Q: The target is a cupin from Bacillota, with this sequence: MKITKIDLTRELPQETDFIFSEKPVQGARLGKSGNNLYICSPRRYKLYTDASDTVSFLEGSGHFKWARGEKDFTAGDTFLVQECGEYEINGACTFIVLRD

The starting binder is this nanobody: EVQLVESGGGVVQPGGSLRLSCAASGFTFSSSTLYWYRQAAGIERELIAYITSGGTIAYVDSVKGRFTISRDNSENTMYLQMNSLRAEDTGLYYCAREEILSNNPFGPRRSRTHWGQGTLVTVSS

Predicted complex (target, then binder):
Amino acid sequence: MKITKIDLTRELPQETDFIFSEKPVQGARLGKSGNNLYICSPRRYKLYTDASDTVSFLEGSGHFKWARGEKDFTAGDTFLVQECGEYEINGACTFIVLRD
Amino acid sequence: EVQLVESGGGVVQPGGSLRLSCAASGFTFSSSTLYWYRQAAGIERELIAYITSGGTIAYVDSVKGRFTISRDNSENTMYLQMNSLRAEDTGLYYCAREEILSNNPFGPRRSRTHWGQGTLVTVSS
């Protein structure tokens, strides 16, 4: 299990493609478009995968934290997150989780 | 039964090109996420590229601009075009398929990975 920095060759879904929950989720603004998530987090957001997530950061900076380590991110970075189980995204940031 | 069969490996000089194929059967190819990995002697398999059914294509930095992943859903085949090959590209190249078993925005996203047997790429003069 690990988090690998990658470069996407596709356009990301736009914010307007997502349907947002009326109430915050984990303190964040959460939108869904099919299996994809749009998350605007003020500080900390937890996710879980025993599969893979493609996580692309639009704004902000911080770090991933999971059982085996930490890894820094900043706006413009994209990562493949594989078999991490629970992982945290720490820092004020906006990101898309691609699961399609 | 899920099968992934890699082919197209061989010996090539630095700067050369190879095209790898991954022929697939036993699952719905057009809805699957497919990966290329490689393994050099003495190291763990490393991701090099992947392609999803939704059109996401991604590469690790070390191959970006030199390798191109593609898929042909009518032939149930994924490809890796490798250009400007270097000695450090030498290794056993695997394709892999991720089968999503459960998906939930906040809960577990679980999968099972199916692997091919690999095709050997040797870059040497």
């Amino acid at each position: 299990m690990k988090i690998t920095k990658i470069d996407l060759t596709r356009e990301l879904p736009q914010e307007t493609d997502f349907i947002f929950s009326e109430k915050p989720v984990q303190g964040a603004r959460l939108g869904k478009s099919g299996n994809n998530l749009y998350i605007c987090s003020p500080r900390r957001y937890k996710l879980y995968t025993d599969a893979s997530d493609t996580v692309s950061f639009l704004e902000g900076s911080g770090h991933f934290k999971w059982a085996r380590g930490e890894k820094d991110f900043t706006a413009g970075d994209t990562f493949l997150v594989q078999e991490c189980g629970e992982y945290e995204i720490n820092g004020a940031c906006t990101f898309i989780v691609l699961r399609d | 039964e899920v099968q992934l069969v890699e082919s197209g490996g061989g010996v090539v000089q630095p700067g050369g090109s190879l095209r790898l194929s991954c022929a697939a059967s036993g699952f719905t190819f057009s809805s699957s996420t497919l990966y290329w990995y490689r393994q050099a002697a003495g190291i763990e398999r490393e991701l090099i590229a992947y392609i999803t059914s939704g059109g996401t294509i991604a590469y690790v930095d070390s191959v970006k601009g030199r390798f191109t992943i593609s898929r042909d859903n009518s032939e149930n085949t994924m490809y890796l075009q490798m250009n400007s090959l270097r000695a450090e590209d030498t290794g056993l190249y695997y394709c892999a398929r991720e089968e999503i078993l459960s998906n939930n925005p906040f809960g577990p996203r679980r999968s099972r990975t199916h692997w091919g047997q690999g095709t050997l790429v040797t870059v040497s003069s």

A: All structures and binding effects here are computed estimates that would need confirming by experiment.

Q: The first candidate is Gly54Ile+Glu98Val+Arg109His. In the binder's CDR2, Gly54 grazes target Arg10 and Asp100. In CDR3, Glu98 hydrogen-bonds to target Ser52, while Arg109 pairs backbones with target Asp50 and Ala51 and salt-bridges to Asp53. Would it outcompete the starting design, our template?

A: No, it is predicted to lose heavily, with no reliable bound pose. Losing the glutamate's hydrogen bonds and the arginine's reach may matter, but the edits can't be separated.

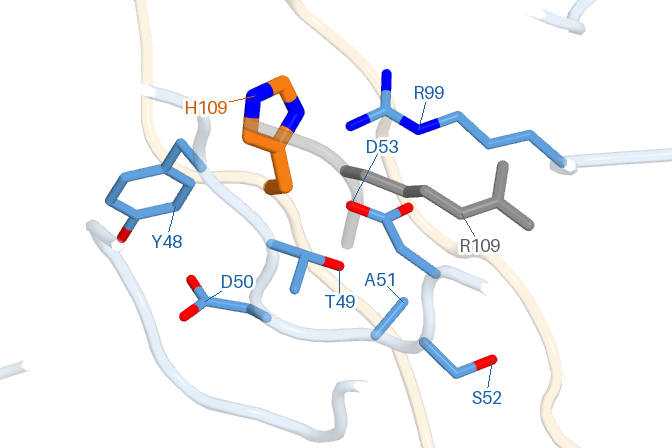
Arg109His is overlaid on the template's pose near target Asp50, Ala51 and Asp53, with the old side chain gray, the new orange and target residues blue. Dashes in these pictures mark polar contacts in a single prediction; the discussion ignores those that don't recur across predictions.

Q: Binder Tyr50, in CDR2, rests against target Ile6 and Leu80 and hydrogen-bonds to Thr54. Binder Ser53 has no steady contact, and Pro108, in CDR3, meets target Tyr48. Is Tyr50Trp+Ser53Lys+Pro108Trp worse at binding than the template?

A: Yes, far worse in the prediction, and its placement is uncertain. Two bulky tryptophans may crowd the interface.

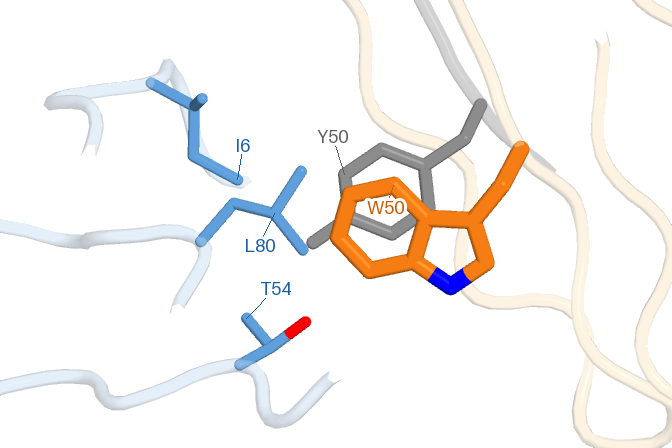
Tyr50Trp is shown with target Ile6, Thr54 and Leu80.

Q: Suppose Tyr50Arg alone replaces that ring against target Ile6 and Leu80. What happens to binding?

A: It is expected to weaken. No dependable pose emerges, but a flexible, charged side chain probably suits this hydrophobic patch poorly.

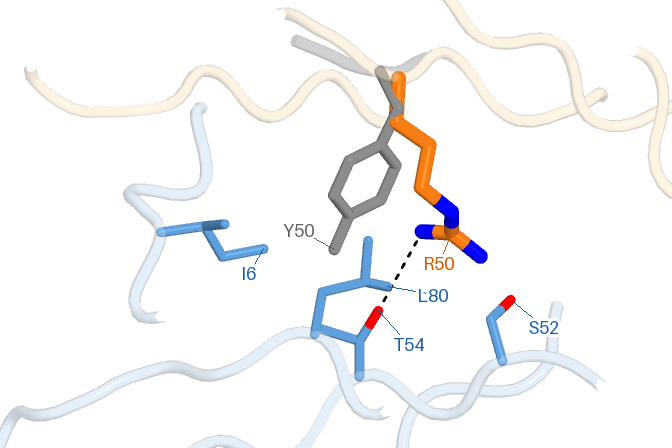
Tyr50Arg is shown with target Ile6, Ser52, Thr54 and Leu80.

Q: In CDR2, Ala58 sits against target Ile6 and Leu8. In CDR3, Asn103 hydrogen-bonds to target Asn35, and Ser111 touches target Ala51. How would binding shift with Ala58Arg+Asn103Arg+Ser111Gly?

A: Predicted binding falls sharply, and the pose is unresolved. Arginine may not fit the alanine's space, though the other edits could share the blame.

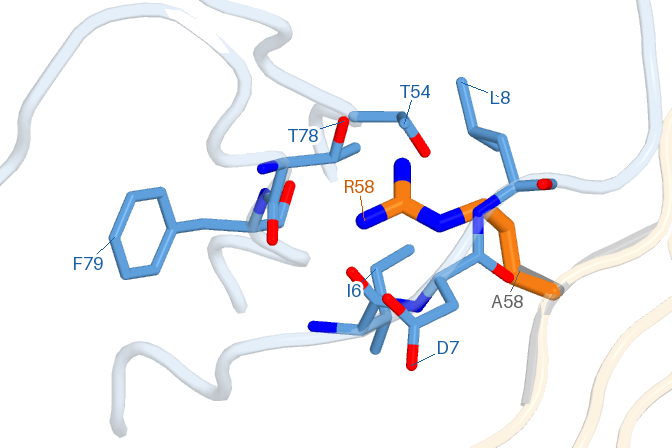
Ala58Arg is overlaid on the template's pose near target Ile6, Asp7 and Leu8.

Q: In CDR2, Ile57 pairs backbones with target Thr9 and leans on it. In CDR3, Pro105 grazes target Lys32, and Phe106 has no steady partner. True or false: Ile57Thr+Pro105Leu+Phe106Leu changes binding very little.

A: False; modelled binding deteriorates greatly, leaving no clear pose. Threonine offers less hydrophobic surface, and replacing proline may loosen CDR3.

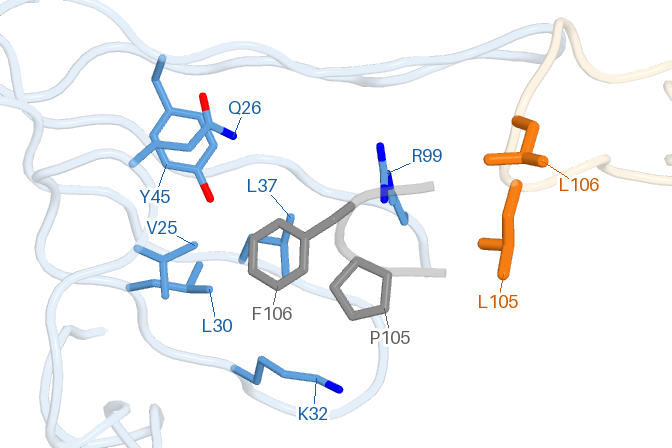
Pro105Leu+Phe106Leu is overlaid on the template's pose near target Leu30, Lys32 and Tyr45.

Q: Binder Gly55 brushes target Arg10, while binder Glu98 and Asn103 hydrogen-bond to target Ser52 and Asn35, respectively. Would Gly55Trp+Glu98Thr+Asn103Leu outcompete the template?

A: No, it is expected to lose badly and can't be placed reliably. Lost polar contacts or added bulk in the CDR2 turn could be responsible.

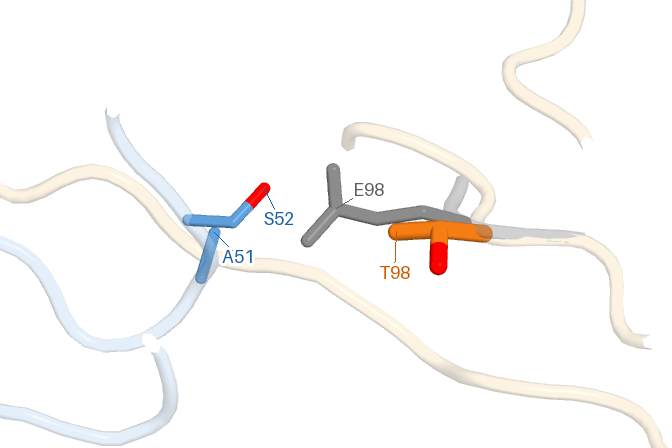
Glu98Thr is shown with target Ala51 and Ser52.

Q: In CDR2, Tyr59 pairs backbones with target Asp7 and lies against Thr9. Is Tyr59Ile a worse binder than the template?

A: Yes, it is predicted to be worse, with an uncertain pose. Backbone pairing needs no particular side chain, so isoleucine's shape may simply fit poorly here.

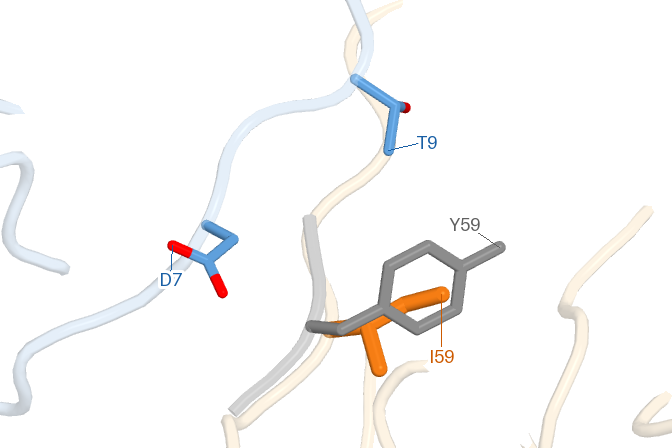
Tyr59Ile is shown with target Asp7 and Thr9.

Q: In CDR3, Ile100 only just reaches target Ala51. Suppose Ile100Met is introduced. What happens?

A: Little change in binding is predicted, so the template stays. Methionine settles against target Ala51, while binder Arg109 loses its packing there and a hydrogen bond to target Arg99's backbone. Gain and loss may cancel.

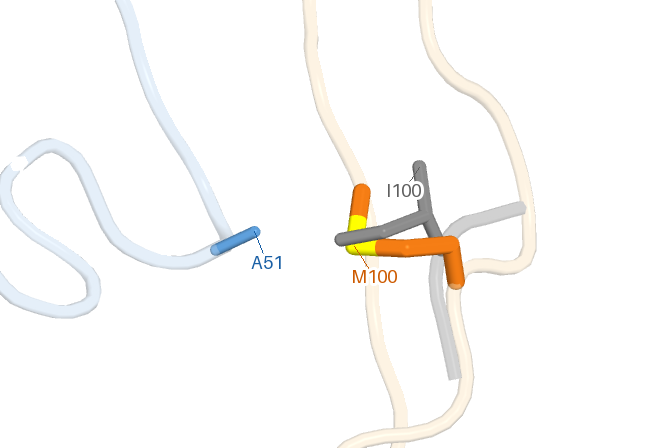
Ile100Met is shown with target Ala51.

Q: Binder Ile57 lies along target Thr9, binder Asn103 bonds to target Asn35, and Arg112 in CDR3 has no lasting contact. How would binding shift with Ile57Thr+Asn103Gly+Arg112Val?

A: It is computed to weaken greatly, with no settled pose. Glycine removes a hydrogen-bonding side chain and may slacken the loop, but no edit is isolated.

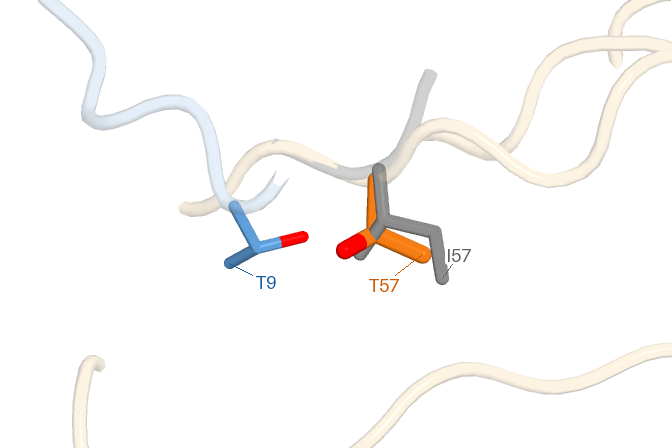
Ile57Thr is overlaid on the template's pose beside target Thr9.

Q: In CDR1, Tyr35 hydrogen-bonds to target Ser52. True or false: Tyr35Trp makes little difference.

A: False; predicted binding deteriorates. The pose is unclear, but the larger ring may lack room.

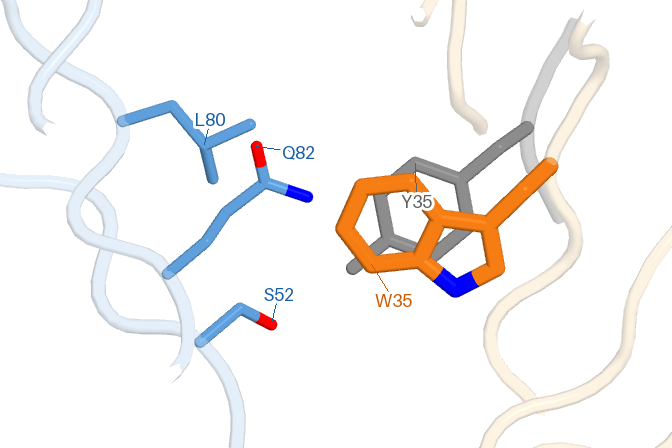
Tyr35Trp is shown with target Ser52, Leu80 and Gln82.

Q: Tyr50Ser shrinks the binder residue touching target Ile6, Thr54 and Leu80. Would it outcompete the template?

A: No, it is predicted to lose by a wide margin, without a trustworthy pose. Serine keeps a hydroxyl but is probably too short to reach target Thr54 or cover the hydrophobic patch.

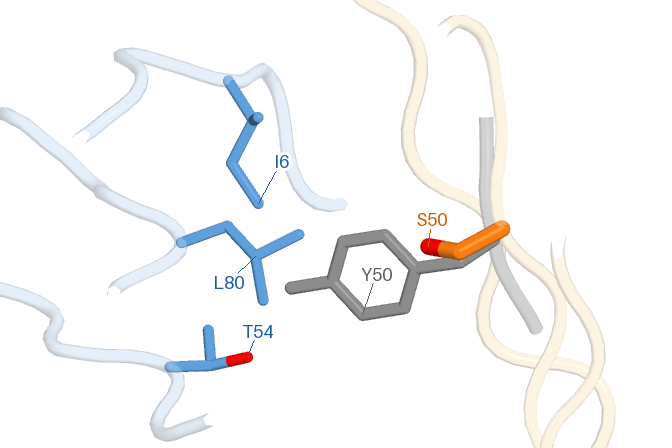
Tyr50Ser is shown with target Ile6, Thr54 and Leu80.

Q: Tyr50Asn+Asn103Asp+Pro108Glu changes that same tyrosine and the binder's contacts with target Asn35 and Tyr48. Is it worse than the template?

A: Yes, modelled binding is much worse, and no pose is convincing. Polar replacements plausibly sacrifice the packing of both tyrosine and proline.

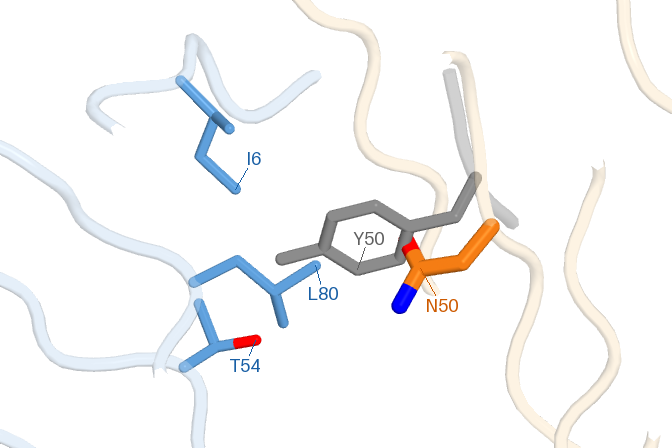
Tyr50Asn is shown with target Ile6, Thr54 and Leu80.

Q: Suppose Ala58Gly removes the binder's methyl group that sits against target Ile6 and Leu8. What happens to binding?

A: It is predicted to improve greatly, and this becomes the template. Glycine only skims target Ile6 and Asp7, but binder Thr52 and Thr56 gain hydrogen bonds to target Asp100. Binder Arg109 loses bonds to the backbones of target Ala51 and Arg99. Removing the methyl may let CDR2 settle more comfortably against the target.

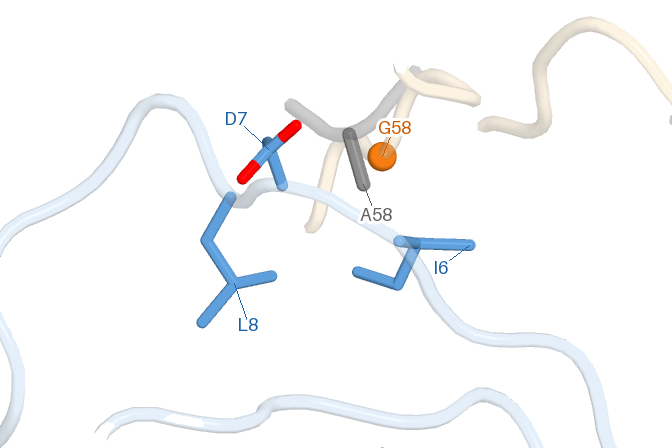
Ala58Gly is shown with target Ile6, Asp7 and Leu8.

Q: Binder Tyr35 now rests on target Gln82, binder Tyr59 still meets target Asp7 and Thr9, and Thr113 in CDR3 has no steady contact. How would binding shift with Tyr35Phe+Tyr59Asn+Thr113His?

A: It is expected to strengthen greatly, so all three join Gly58 in the template. His113 packs against and hydrogen-bonds to target Glu83, Asn59 keeps the backbone pairing, and Phe35 makes only light contact. Binder Glu98 gains packing on target Ser52, while the two recent bonds to target Asp100 disappear. Histidine is a plausible partner for the acidic glutamate, but the credit belongs to the set.

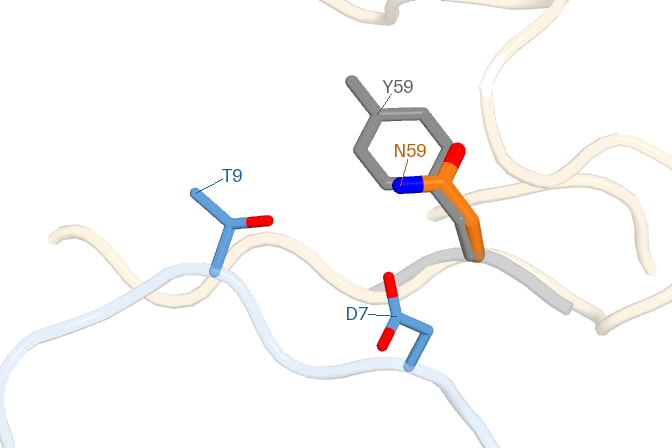
Tyr59Asn is shown with target Asp7 and Thr9.

Q: In this template, binder Ile57, Phe106 and Pro108 lie against target Thr9, Lys32 and Tyr48, respectively. True or false: Ile57Thr+Phe106Val+Pro108Val changes binding very little.

A: False; computed binding drops steeply. Thr57 keeps the backbone pairing but trades packing for hydrogen bonds to target Thr9. Val106 loses target Lys32, while Val108 still touches target Tyr48. The new bonds apparently don't repay the lost nonpolar contact.

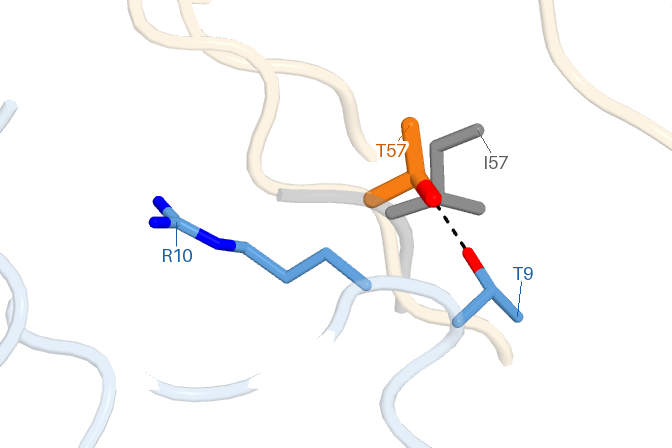
Ile57Thr is shown with target Thr9 and Arg10.

Q: Binder Tyr50 covers target Ile6 and Leu80, Pro108 meets target Tyr48, and Arg109 pairs with target Asp50 and Ala51 while lying against Arg99. Would Tyr50Asn+Pro108Leu+Arg109Met outcompete the template?

A: No, a heavy loss is predicted, with no reliable pose. Methionine removes a positive charge near target Arg99, but any relief seems outweighed, perhaps by losing the tyrosine.

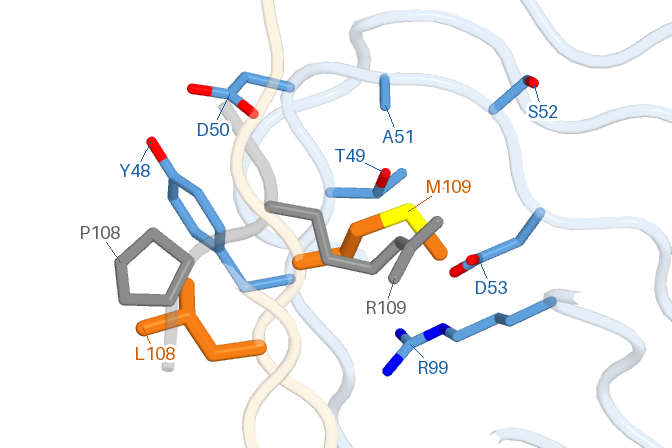
Pro108Leu+Arg109Met is shown with target Tyr48, Asp50, Ala51 and Arg99.

Q: Binder Phe35 skims target Ser52, Leu80 and Gln82, binder Ile57 leans on target Thr9, and Gly58 grazes target Ile6 and Asp7. Is Phe35Tyr+Ile57Thr+Gly58Ala worse than the template?

A: Yes, it is predicted to be far worse. Tyr35 touches just as lightly, Thr57 again swaps packing for hydrogen bonds, and Ala58 regains target Ile6 and Leu8. Binder Thr52 loses its bond to target Asp100's backbone, and binder Thr56 shifts its packing from target Thr54 to Arg10, suggesting a less favorable seating of CDR2.

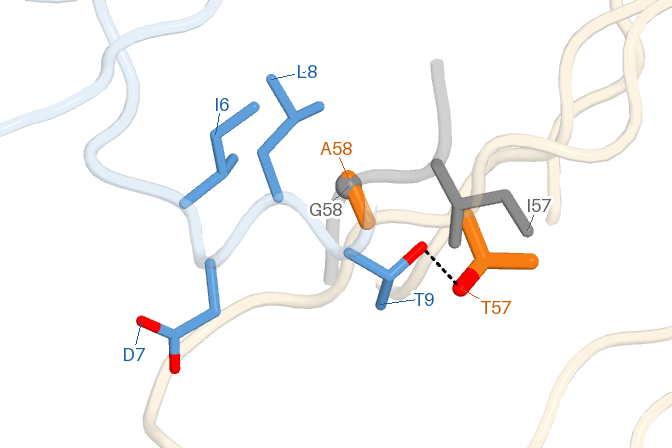
Ile57Thr+Gly58Ala is shown with target Ile6, Asp7, Leu8 and Thr9.

Q: Suppose Pro108Trp alone replaces the binder's proline against target Tyr48. What happens to binding?

A: It is expected to weaken. Tryptophan touches target Tyr48 and Gly85, but binder His113 loses its packing on target Glu83. Proline's rigidity may help shape CDR3.

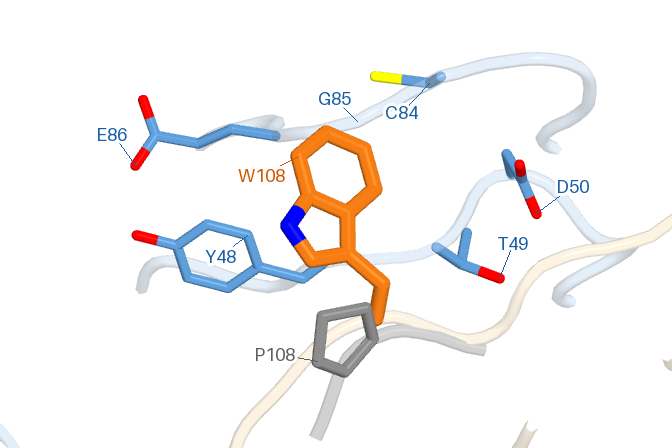
Pro108Trp is shown with target Tyr48 and Gly85.

Q: Binder Phe35 lightly touches target Ser52, Ser53 in CDR2 grazes target Asp100, and Asn59 pairs with target Asp7. How would binding shift with Phe35Tyr+Ser53Tyr+Asn59Tyr?

A: It weakens greatly in the prediction. Tyr35 hydrogen-bonds to target Ser52, and the other two tyrosines meet target Asp100 and Thr9, while binder His113 loses packing on target Glu83. These contacts don't readily explain so large a drop.

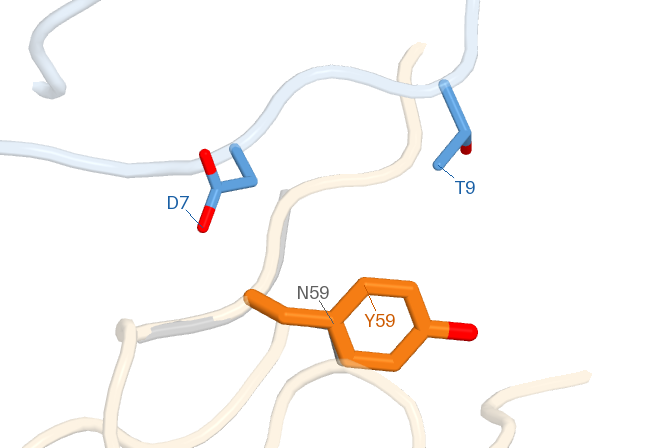
Asn59Tyr is shown with target Asp7 and Thr9.

Q: Which design comes out best overall?

A: The one carrying Tyr35Phe+Ala58Gly+Tyr59Asn+Thr113His, which has a confidently modelled interface and is predicted to bind far better than the start. Its sequence is: EVQLVESGGGVVQPGGSLRLSCAASGFTFSSSTLFWYRQAAGIERELIAYITSGGTIGNVDSVKGRFTISRDNSENTMYLQMNSLRAEDTGLYYCAREEILSNNPFGPRRSRHHWGQGTLVTVSS

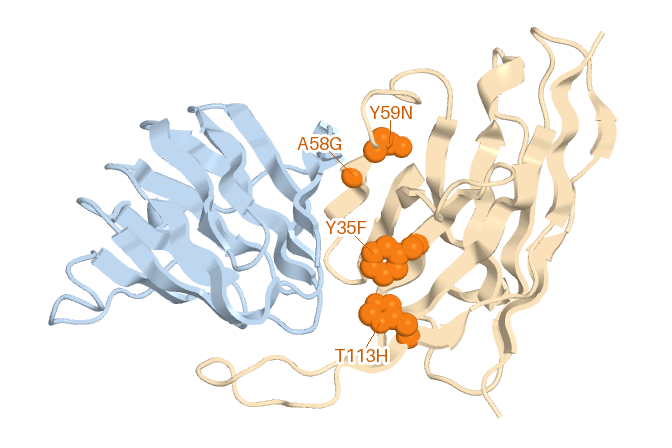
The final complex shows the target in pale blue and the binder in pale orange, with side chains that differ from the start as orange spheres.

Q: What does this target want from a binder?

A: The predictions favor a CDR2 that pairs backbones with target Thr9 and Asp7 through binder Ile57 and Asn59, with glycine between them. They favor tyrosine at binder position 50, its ring covering target Ile6 and Leu80 and its hydroxyl reaching Thr54. From the framework, Tyr37 hydrogen-bonds to target Gln82, and Lys64 salt-bridges to target Asp7.

In CDR3, they favor Glu98 bonding to target Ser52, nonpolar Phe106 and Pro108 against target Lys32 and Tyr48, and Arg109 pairing backbones with target Asp50 and Ala51. Binder His113, facing target Glu83, is supported only together with Phe35 and Asn59.

They disfavor arginine or serine at binder position 50, tryptophan at 35 or 108, and isoleucine at 59. Every candidate with Thr57 also fares badly, though that edit never appears alone. Extra contacts don't reliably raise predicted binding here, so added bulk deserves caution.